# Varying a nanobody against a bacterial PadR family regulator

The target is a bacterial transcriptional regulator of the PadR family: MPKGDFLGEFELFVLLALVHLGEDAYGVTIRQEIERRTDRAVAIGAVYATLARLQDKGLVRHAISEPQPIQGGRARKCFTLTPAGDRALAHTTGMLARMMHGWRPRTQPR

The starting binder is a nanobody (VHH): QVQLVESGGGSVQAGGSLRLSCAASGYIYDIFSMGWFRQAPGKEREGVAALLSIVGKTYYADSVKGRFTVSLDNAKNTVYLQMNSLKPEDTALYYCAAGLSISRPIIEPEDVDYWGQGTQVTVSA

In silico complex, binder last:
């Protein structure tokens, strides 16, 4: 498998955060979503650096959201998966599912 | 390569409940969207409910929102449709559906990559 085509761990987290957030995916909300789900501190600079790499790979794109009519009313730069991003995320997630087949989380009992 | 097998259909009086099940088998590791469509006689097949499996997001047609619940048991690779407060208008052939997109729910028939054979739900007045 080509070396340059694999998603790194943090790239995977960013792409999954985009799926969770939908139209609300901004740098700050992406950071918050990853922190909430993984309990690890995330620097906002790491999020933006990773988004830039993903954009260079054609896996995400940005668009300008409508300005909020509330205080500070500036258009926000939001991020979405491209079709290639969807396929890359699905591919990596599928590989993880195959590796985890039959494994049970320790978070029992019921 | 993927097989979808529905069960749980039947006849019920208006106001009743049914639970549909759909077991997925075969090469399922690339299935990330699952859901339910229905087709009444003389009508087009329409989306009822969908679920994105990894993030757990659910989607419902307005006509069933609040009455139907879609859920997934990952250990059994089975998607369910709990149908409460059934109406005669819910009478249709219900199809399990699956898709390959991890981020886009199967809302329209064109989004679906695999179909089940369908199970009949009949709601009498």
């Amino acid at each position: 498998m080509p070396k340059g085509d694999f998603l790194g761990e943090f790239e995977l987290f960013v792409l999954l955060a985009l799926v969770h957030l939908g139209e609300d995916a901004y740098g700050v909300t992406i950071r918050q979503e990853i922190e909430r789900r993984t309990d690890r501190a995330v620097a906002i600079g790491a999020v933006y650096a990773t988004l830039a790499r993903l954009q260079d790979k054609g896996l995400v794109r940005h668009a300008i959201s409508e300005p909020q009519p509330i205080q500070g009313g500036r258009a926000r730069k939001c991020f979405t998966l491209t079709p290639a991003g969807d396929r890359a995320l699905a591919h990596t997630t599928g590989m993880l599912a195959r590796m985890m087949h039959g494994w049970r989380p320790r978070t029992q009992p019921r | 390569q993927v097989q979808l097998v529905e069960s749980g259909g039947g006849s019920v009086q208006a106001g009743g409940s049914l639970r549909l099940s759909c077991a997925a088998s075969g090469y399922i590791y690339d299935i990330f969207s699952m859901g339910w469509f229905r087709q009444a006689p003389g009508k087009e097949r329409e989306g009822v409910a969908a679920l994105l499996s990894i993030v757990g997001k659910t989607y419902y047609a307005d006509s069933v929102k609040g009455r139907f619940t879609v859920s997934l048991d990952n250990a059994k690779n089975t998607v369910y449709l709990q149908m409460n407060s059934l109406k005669p208008e819910d009478t249709a052939l219900y199809y399990c559906a699956a898709g390959l997109s991890i981020s886009r729910p199967i809302i329209e028939p064109e989004d679906v990559d695999y179909w089940g054979q369908g199970t009949q739900v009949t709601v009498s007045a």

Residues are numbered sequentially along each chain, not by an antibody scheme. All structures and binding changes described here are computational predictions rather than observations.

The site is mostly helical. At the start, the binder's CDR3 meets the target's D86: S101 and S103 form hydrogen bonds to it, as does the backbone of I102, whose side chain rests against the target's L89, A90 and T93. In CDR1, F32 lies against the target's A90 and T93, while Y27 and Y29 reach toward the target's A97, R98 and H101. In CDR2, I54 touches the target's T93, and V55 and K57 meet the patch formed by the target's V19 and H20.

Each variant is made from the current lead, meaning the best design so far, and compared with it. Mutations always refer to the binder.

Variant 1. If the binder undergoes Y29L+S103G, its complex with the target is predicted to form far less readily. In the starting design, Y29 lies against the target's A97 and R98 and hydrogen-bonds to its H101, while S103 bonds to the target's D86. Neither leucine nor glycine has the hydroxyl for such side-chain bonds. The model cannot place the variant reliably, so either loss could be responsible.

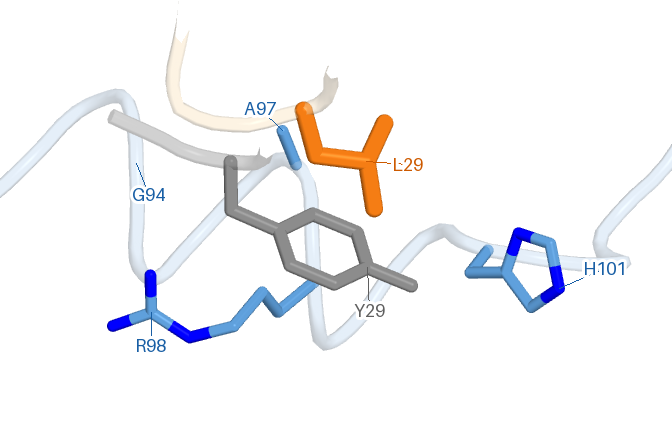
Y29L near the target's G94, A97, R98 and H101, with the old side chain gray, the new one orange and target residues blue. Throughout, dashed lines are the polar contacts of just the one model drawn; the description keeps to bonds found in a majority of the models.

Variant 2. Predicted binding of the target after L100N+S101G deteriorates sharply. Both positions are in CDR3, where L100 only grazes the target's A90 but S101 hydrogen-bonds to its D86. No dependable bound structure emerges. Glycine removes the serine hydroxyl and loosens the backbone, a plausible cause, although asparagine may contribute.

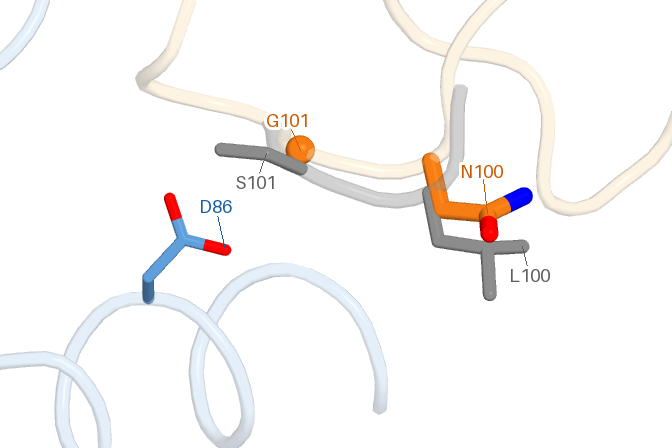
L100N+S101G beside the target's D86.

Variant 3. In this model, L100V+I102R appears to leave the binder much worse at binding the target. L100 makes little contact, whereas I102 fits against the target's D86, L89, A90 and T93. The variant's position is too uncertain to read new contacts, but a long, charged arginine probably suits this largely nonpolar surface poorly.

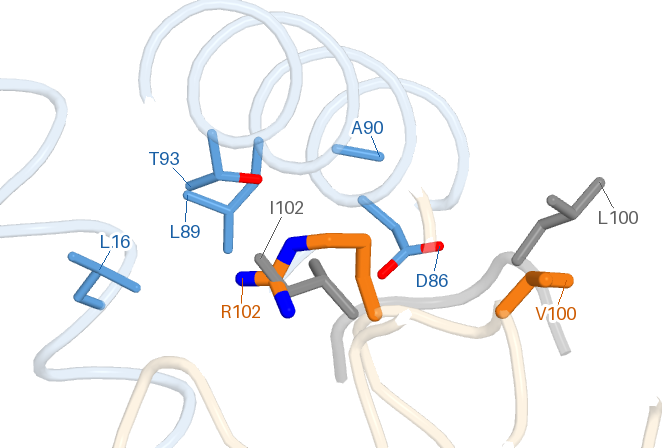
L100V+I102R with the target's L16, D86, L89, A90 and T93.

Variant 4. With Y29L+F32M, the complex is expected to form less readily. L29 keeps no lasting hold on the target, and M32 retains the target's A90 but loses its T93. The binder's Y27 also gives up its hydrogen bond to the target's R98. Trading these aromatic rings for aliphatic side chains seems to loosen CDR1 as a whole. The starting design remains the current lead.

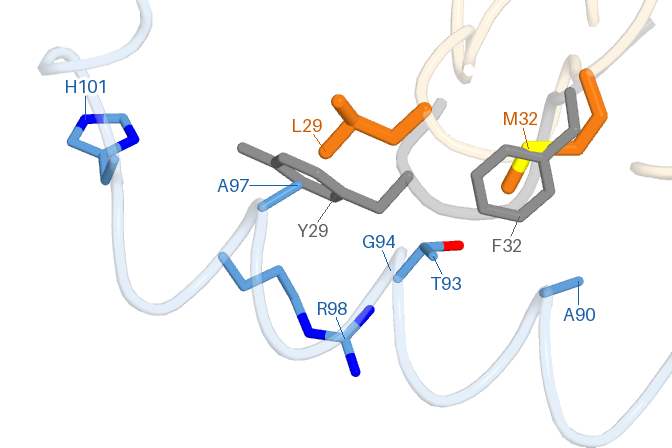
Y29L+F32M with the target's A90, T93, A97, R98 and H101.

Variant 5. Modelled binding after K57M+S101D falls steeply. K57, in CDR2, lies against the target's H20 and hydrogen-bonds to its backbone, which methionine's side chain cannot do in the same way. Aspartate at position 101 would bring a negative charge up to the target's negative D86. Both are reasonable explanations, but there is no trustworthy structure to test them against.

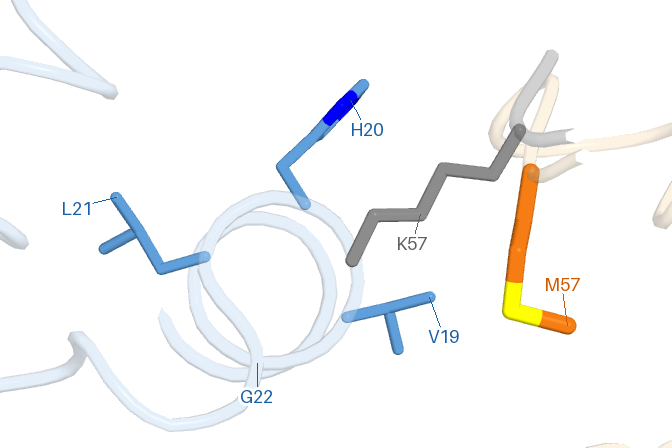
K57M, laid onto the earlier design's pose, near the target's V19, H20, L21 and G22.

Variant 6. In this model, D30F+R104K appears to leave the binder better at binding the target. D30, in CDR1, only brushes the target's G94 and R98, while F30 settles against its H91, G94 and M95. The binder's Y27 also gains packing against the target's R98. In CDR3, K104 stays as marginal to the target's D86 as the arginine it replaces. Glycine leaves an open patch on a helix that a flat ring can cover, so F30 is the likelier contributor, though it is not tested alone. Both mutations are carried forward in the current lead.

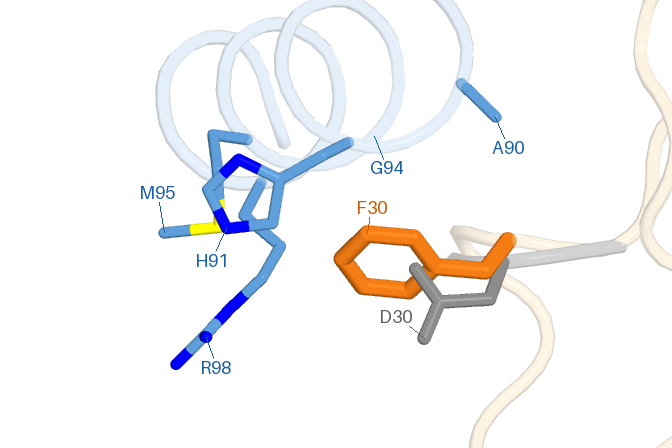
D30F with the target's A90, H91, G94, M95 and R98.

Variant 7. If the current lead undergoes Y29F+F30M, the complex is predicted to form less readily. F29 still lies against the target's A97 and R98 but, lacking the hydroxyl, loses its H101. M30 touches the target's A90 instead of the H91, G94 and M95 patch, and the binder's Y27 no longer nestles against the target's R98. Hydrophobicity alone seems insufficient here, and ring shape and hydrogen bonding may both matter.

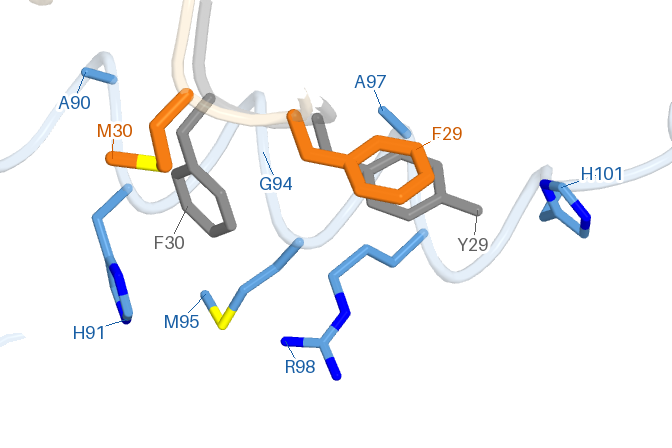
Y29F+F30M with the target's A90, H91, G94, M95, A97, R98 and H101.

Variant 8. Predicted binding after Y29Q+V55L deteriorates greatly. Glutamine can form hydrogen bonds, but lacks the broad ring that Y29 lays against the target's A97, R98 and H101. Leucine reaches farther than V55, which already touches the target's V19 and H20, and might crowd them. The model settles on no convincing arrangement, so both ideas remain inferences.

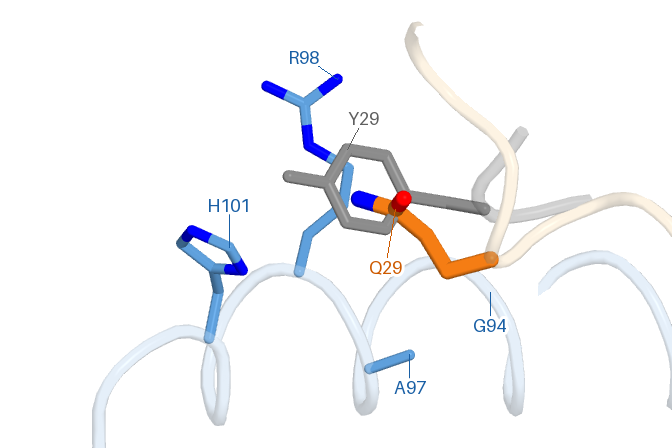
Y29Q near the target's G94, A97, R98 and H101.

Variant 9. F32I+K57H appears to leave the modelled binder far worse at binding the target. Branched isoleucine replaces the ring that covers the target's A90 and T93, and the shorter histidine may not reach the backbone of the target's H20 as lysine does. The variant cannot be positioned with confidence, leaving the share of each mutation unknown.

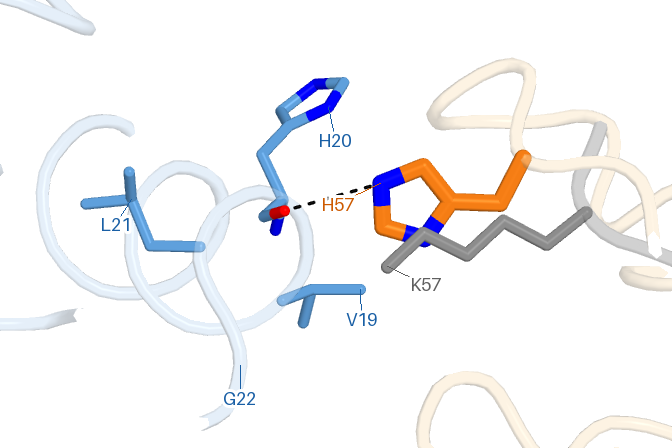
K57H near the target's V19, H20, L21 and G22.

Variant 10. With V55I+S101N, the complex is expected to form much less readily. Both changes look mild, adding a little bulk opposite the target's V19 and H20 and keeping a polar group opposite its D86. Yet no reliable complex is found. One reading is that these positions have little spare room, and that a hydrogen bond needs the right reach as well as the right chemistry.

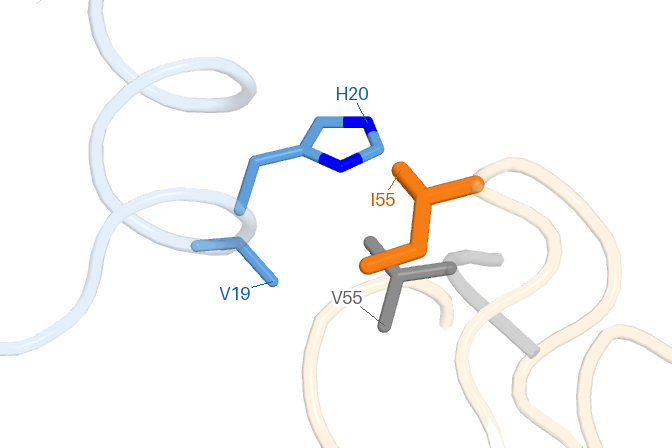
V55I beside the target's V19 and H20.

Variant 11. Computed binding after Y29Q+I54F drops a long way. Q29 keeps contact only with the target's R98, and the binder's Y27 loses both its packing and its hydrogen bond there. In CDR2, F54 presses against the target's L16 and T93, which I54 merely skims in the current lead. That added contact apparently cannot offset the weakened grip of CDR1.

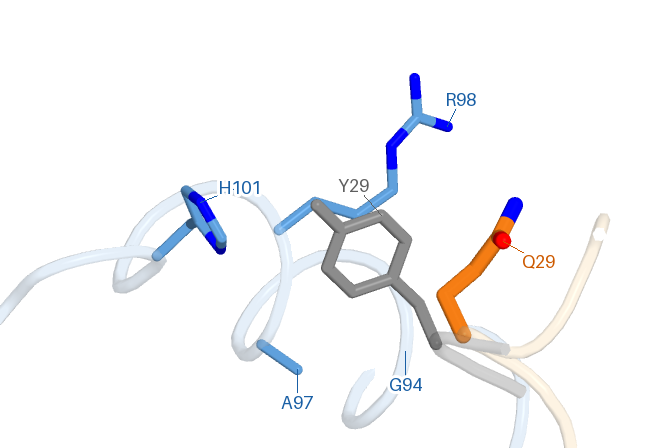
Y29Q with the target's G94, A97, R98 and H101.

Variant 12. In this model, S101R+I102V appears to leave the binder much worse at binding the target. Arginine might be expected to pair with the target's D86, but R101 only leans against it, and the serine's hydrogen bond is gone. V102 keeps the backbone bond to D86 and still touches the target's L89 and A90, but falls short of its T93. Opposite charges evidently do not guarantee a salt bridge.

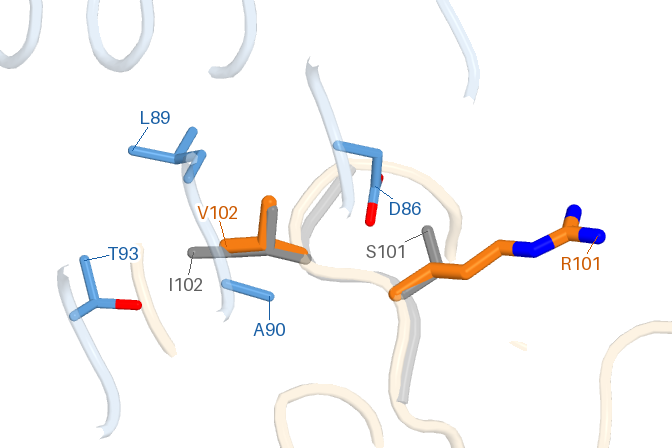
S101R+I102V with the target's D86, L89, A90 and T93.

Variant 13. If the current lead undergoes V55T+L100K, the complex is predicted to form more readily. Threonine is about the size of valine, and T55 keeps the target's V19 while letting go of its H20. The neighbouring binder residue, I54, now rests against V19 too. K100, like the leucine before it, only grazes the target's D86 and A90. A small adjustment of CDR2 or a loose attraction between lysine and D86 could help, but the contacts do not settle which. Both mutations join the current lead.

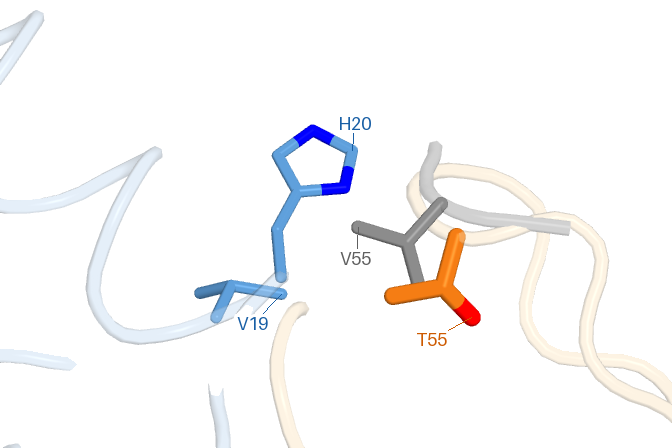
V55T beside the target's V19 and H20.

Variant 14. Predicted binding after Y29R+S101D deteriorates severely. Arginine would put a positive charge beside the target's R98, and aspartate a negative one beside its D86, each in place of a hydrogen-bonding hydroxyl. Repulsion between like charges is plausible, though the model offers no credible placement to confirm it.

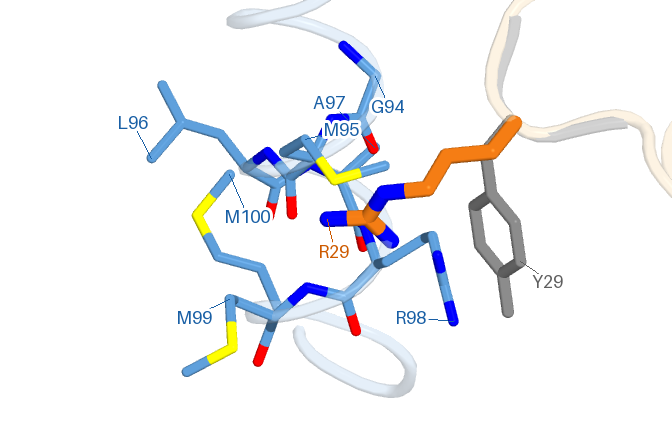
Y29R, laid onto the earlier design's pose, near the target's G94, M95, A97 and R98.

Variant 15. Y29E+S103L appears to leave the modelled binder far worse at binding the target. E29 lies along the target's G94, A97 and R98 and forms a salt bridge with R98, but loses the bond to its H101. L103 reaches the target's V19 and L81 and keeps its backbone bond to D86, while the side-chain bond disappears. The binder's I102 gains the target's V19 but loses packing against D86 and T93, and the binder's F32 also leaves T93. The new contacts seem to come at the expense of the central fit.

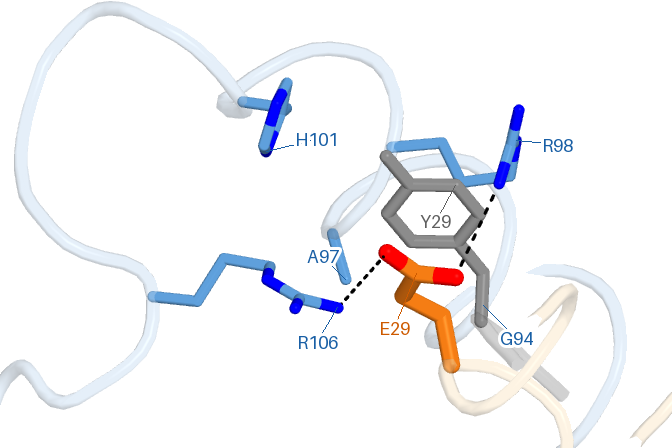
Y29E with the target's G94, A97, R98, H101 and R106.

Variant 16. With Y29F+S103Y, the complex is expected to form far less readily. Phenylalanine lacks the hydroxyl that bonds to the target's H101. Tyrosine at position 103 has a hydroxyl, but carries it much farther from the backbone than serine does, probably too far to serve the target's D86. The bound arrangement is too uncertain to check this.

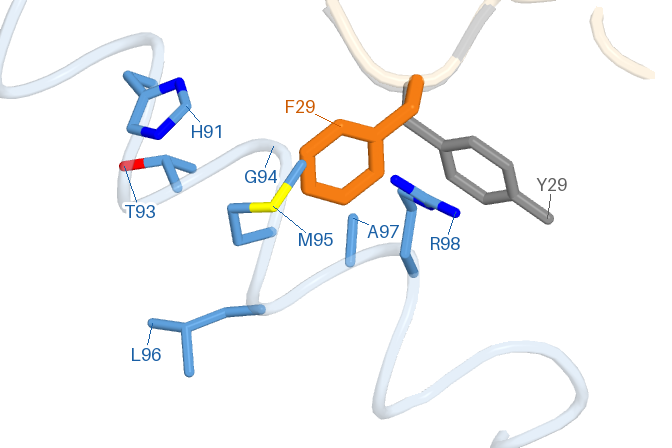
Y29F, laid onto the earlier design's pose, near the target's T93, G94, A97 and R98.

Variant 17. Modelled binding after Y29E+T55Y declines sharply. E29 again forms a salt bridge with the target's R98 and loses the bond to its H101. Y55 lies against the target's V19 and H20 and adds a hydrogen bond to the backbone of V19. These contacts look attractive and do not readily explain so large a decline. Losing the tyrosine at position 29 or accommodating a bulky one at 55 may cost more than they return.

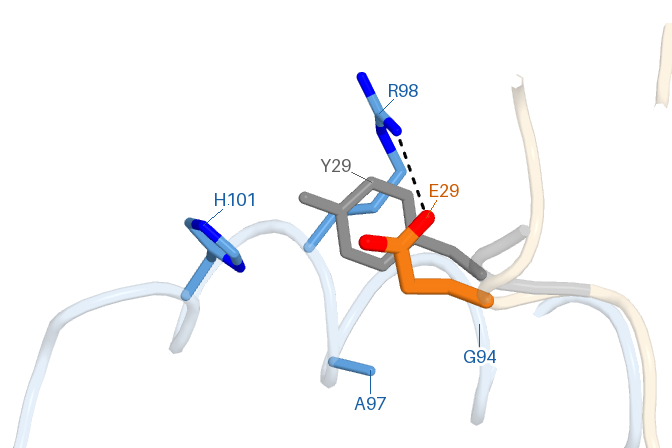
Y29E with the target's G94, A97, R98 and H101.

Variant 18. In this model, Y27Q+E108R appears to leave the binder better at binding the target. Y27 hydrogen-bonds to the target's R98, whereas Q27 makes no persistent contact. Position 108, in CDR3, has no stable contact as either glutamate or arginine. The contacts do not explain the gain, which might arise indirectly from loop shape or overall charge. Both mutations are kept.

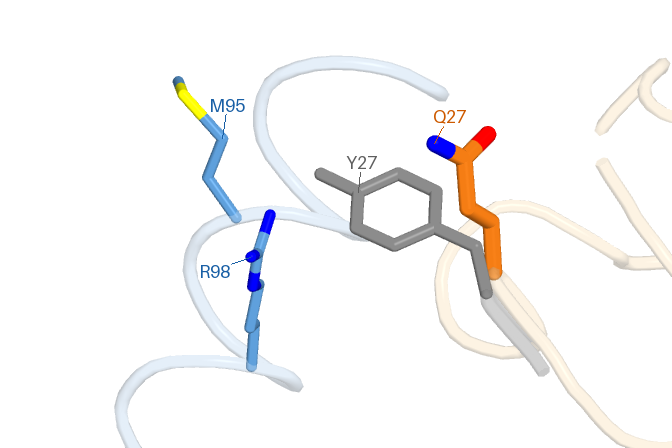
Y27Q near the target's M95 and R98.

The best design overall is variant 18, which carries Y27Q+D30F+V55T+L100K+R104K+E108R: QVQLVESGGGSVQAGGSLRLSCAASGQIYFIFSMGWFRQAPGKEREGVAALLSITGKTYYADSVKGRFTVSLDNAKNTVYLQMNSLKPEDTALYYCAAGKSISKPIIRPEDVDYWGQGTQVTVSA

It is predicted to bind far better than the starting design, and its interface is modelled with confidence.

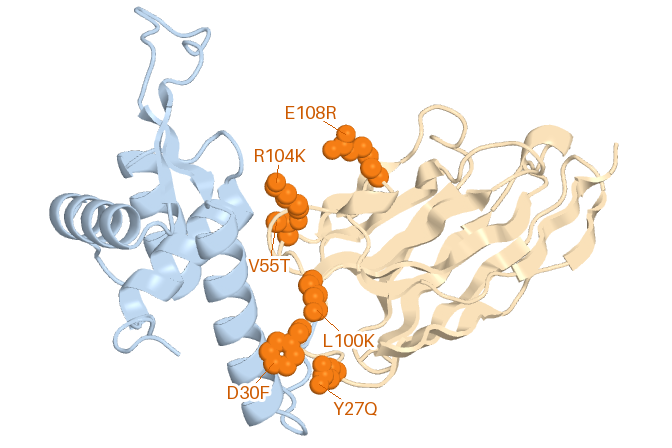
The final complex, with the target pale blue, the binder pale orange and side chains that differ from the start as orange spheres.

## What this target wants from a binder

Because the mutations come in pairs, preferences at single positions are inferences. At the target's D86, the predictions favor small hydroxyl side chains at binder positions 101 and 103, supported by backbone hydrogen bonds from 102 and 103. Between the serines, they favor isoleucine at 102, nonpolar and long enough to span the target's L89, A90 and T93.

Along the same helical stretch, they favor aromatic rings in CDR1. F32 covers the target's A90 and T93, and F30 covers its H91, G94 and M95. Y29 lies over the target's G94, A97 and R98 while hydrogen-bonding to its H101. At the target's V19, the preference is for compact branched side chains, I54 and T55. The binder's Y27 is dispensable, and positions 100, 104 and 108 accept positive residues without making firm contacts.

The predictions argue against replacing the binder's Y29, F32, S101, I102 or S103, enlarging position 55, or placing like charges against the target's D86 or R98. Variants that replace K57 also fare poorly, although it is not among the final design's main contacts. A new salt bridge or extra packing is not favored when it comes with the loss of the established hydrogen bonds and close fit.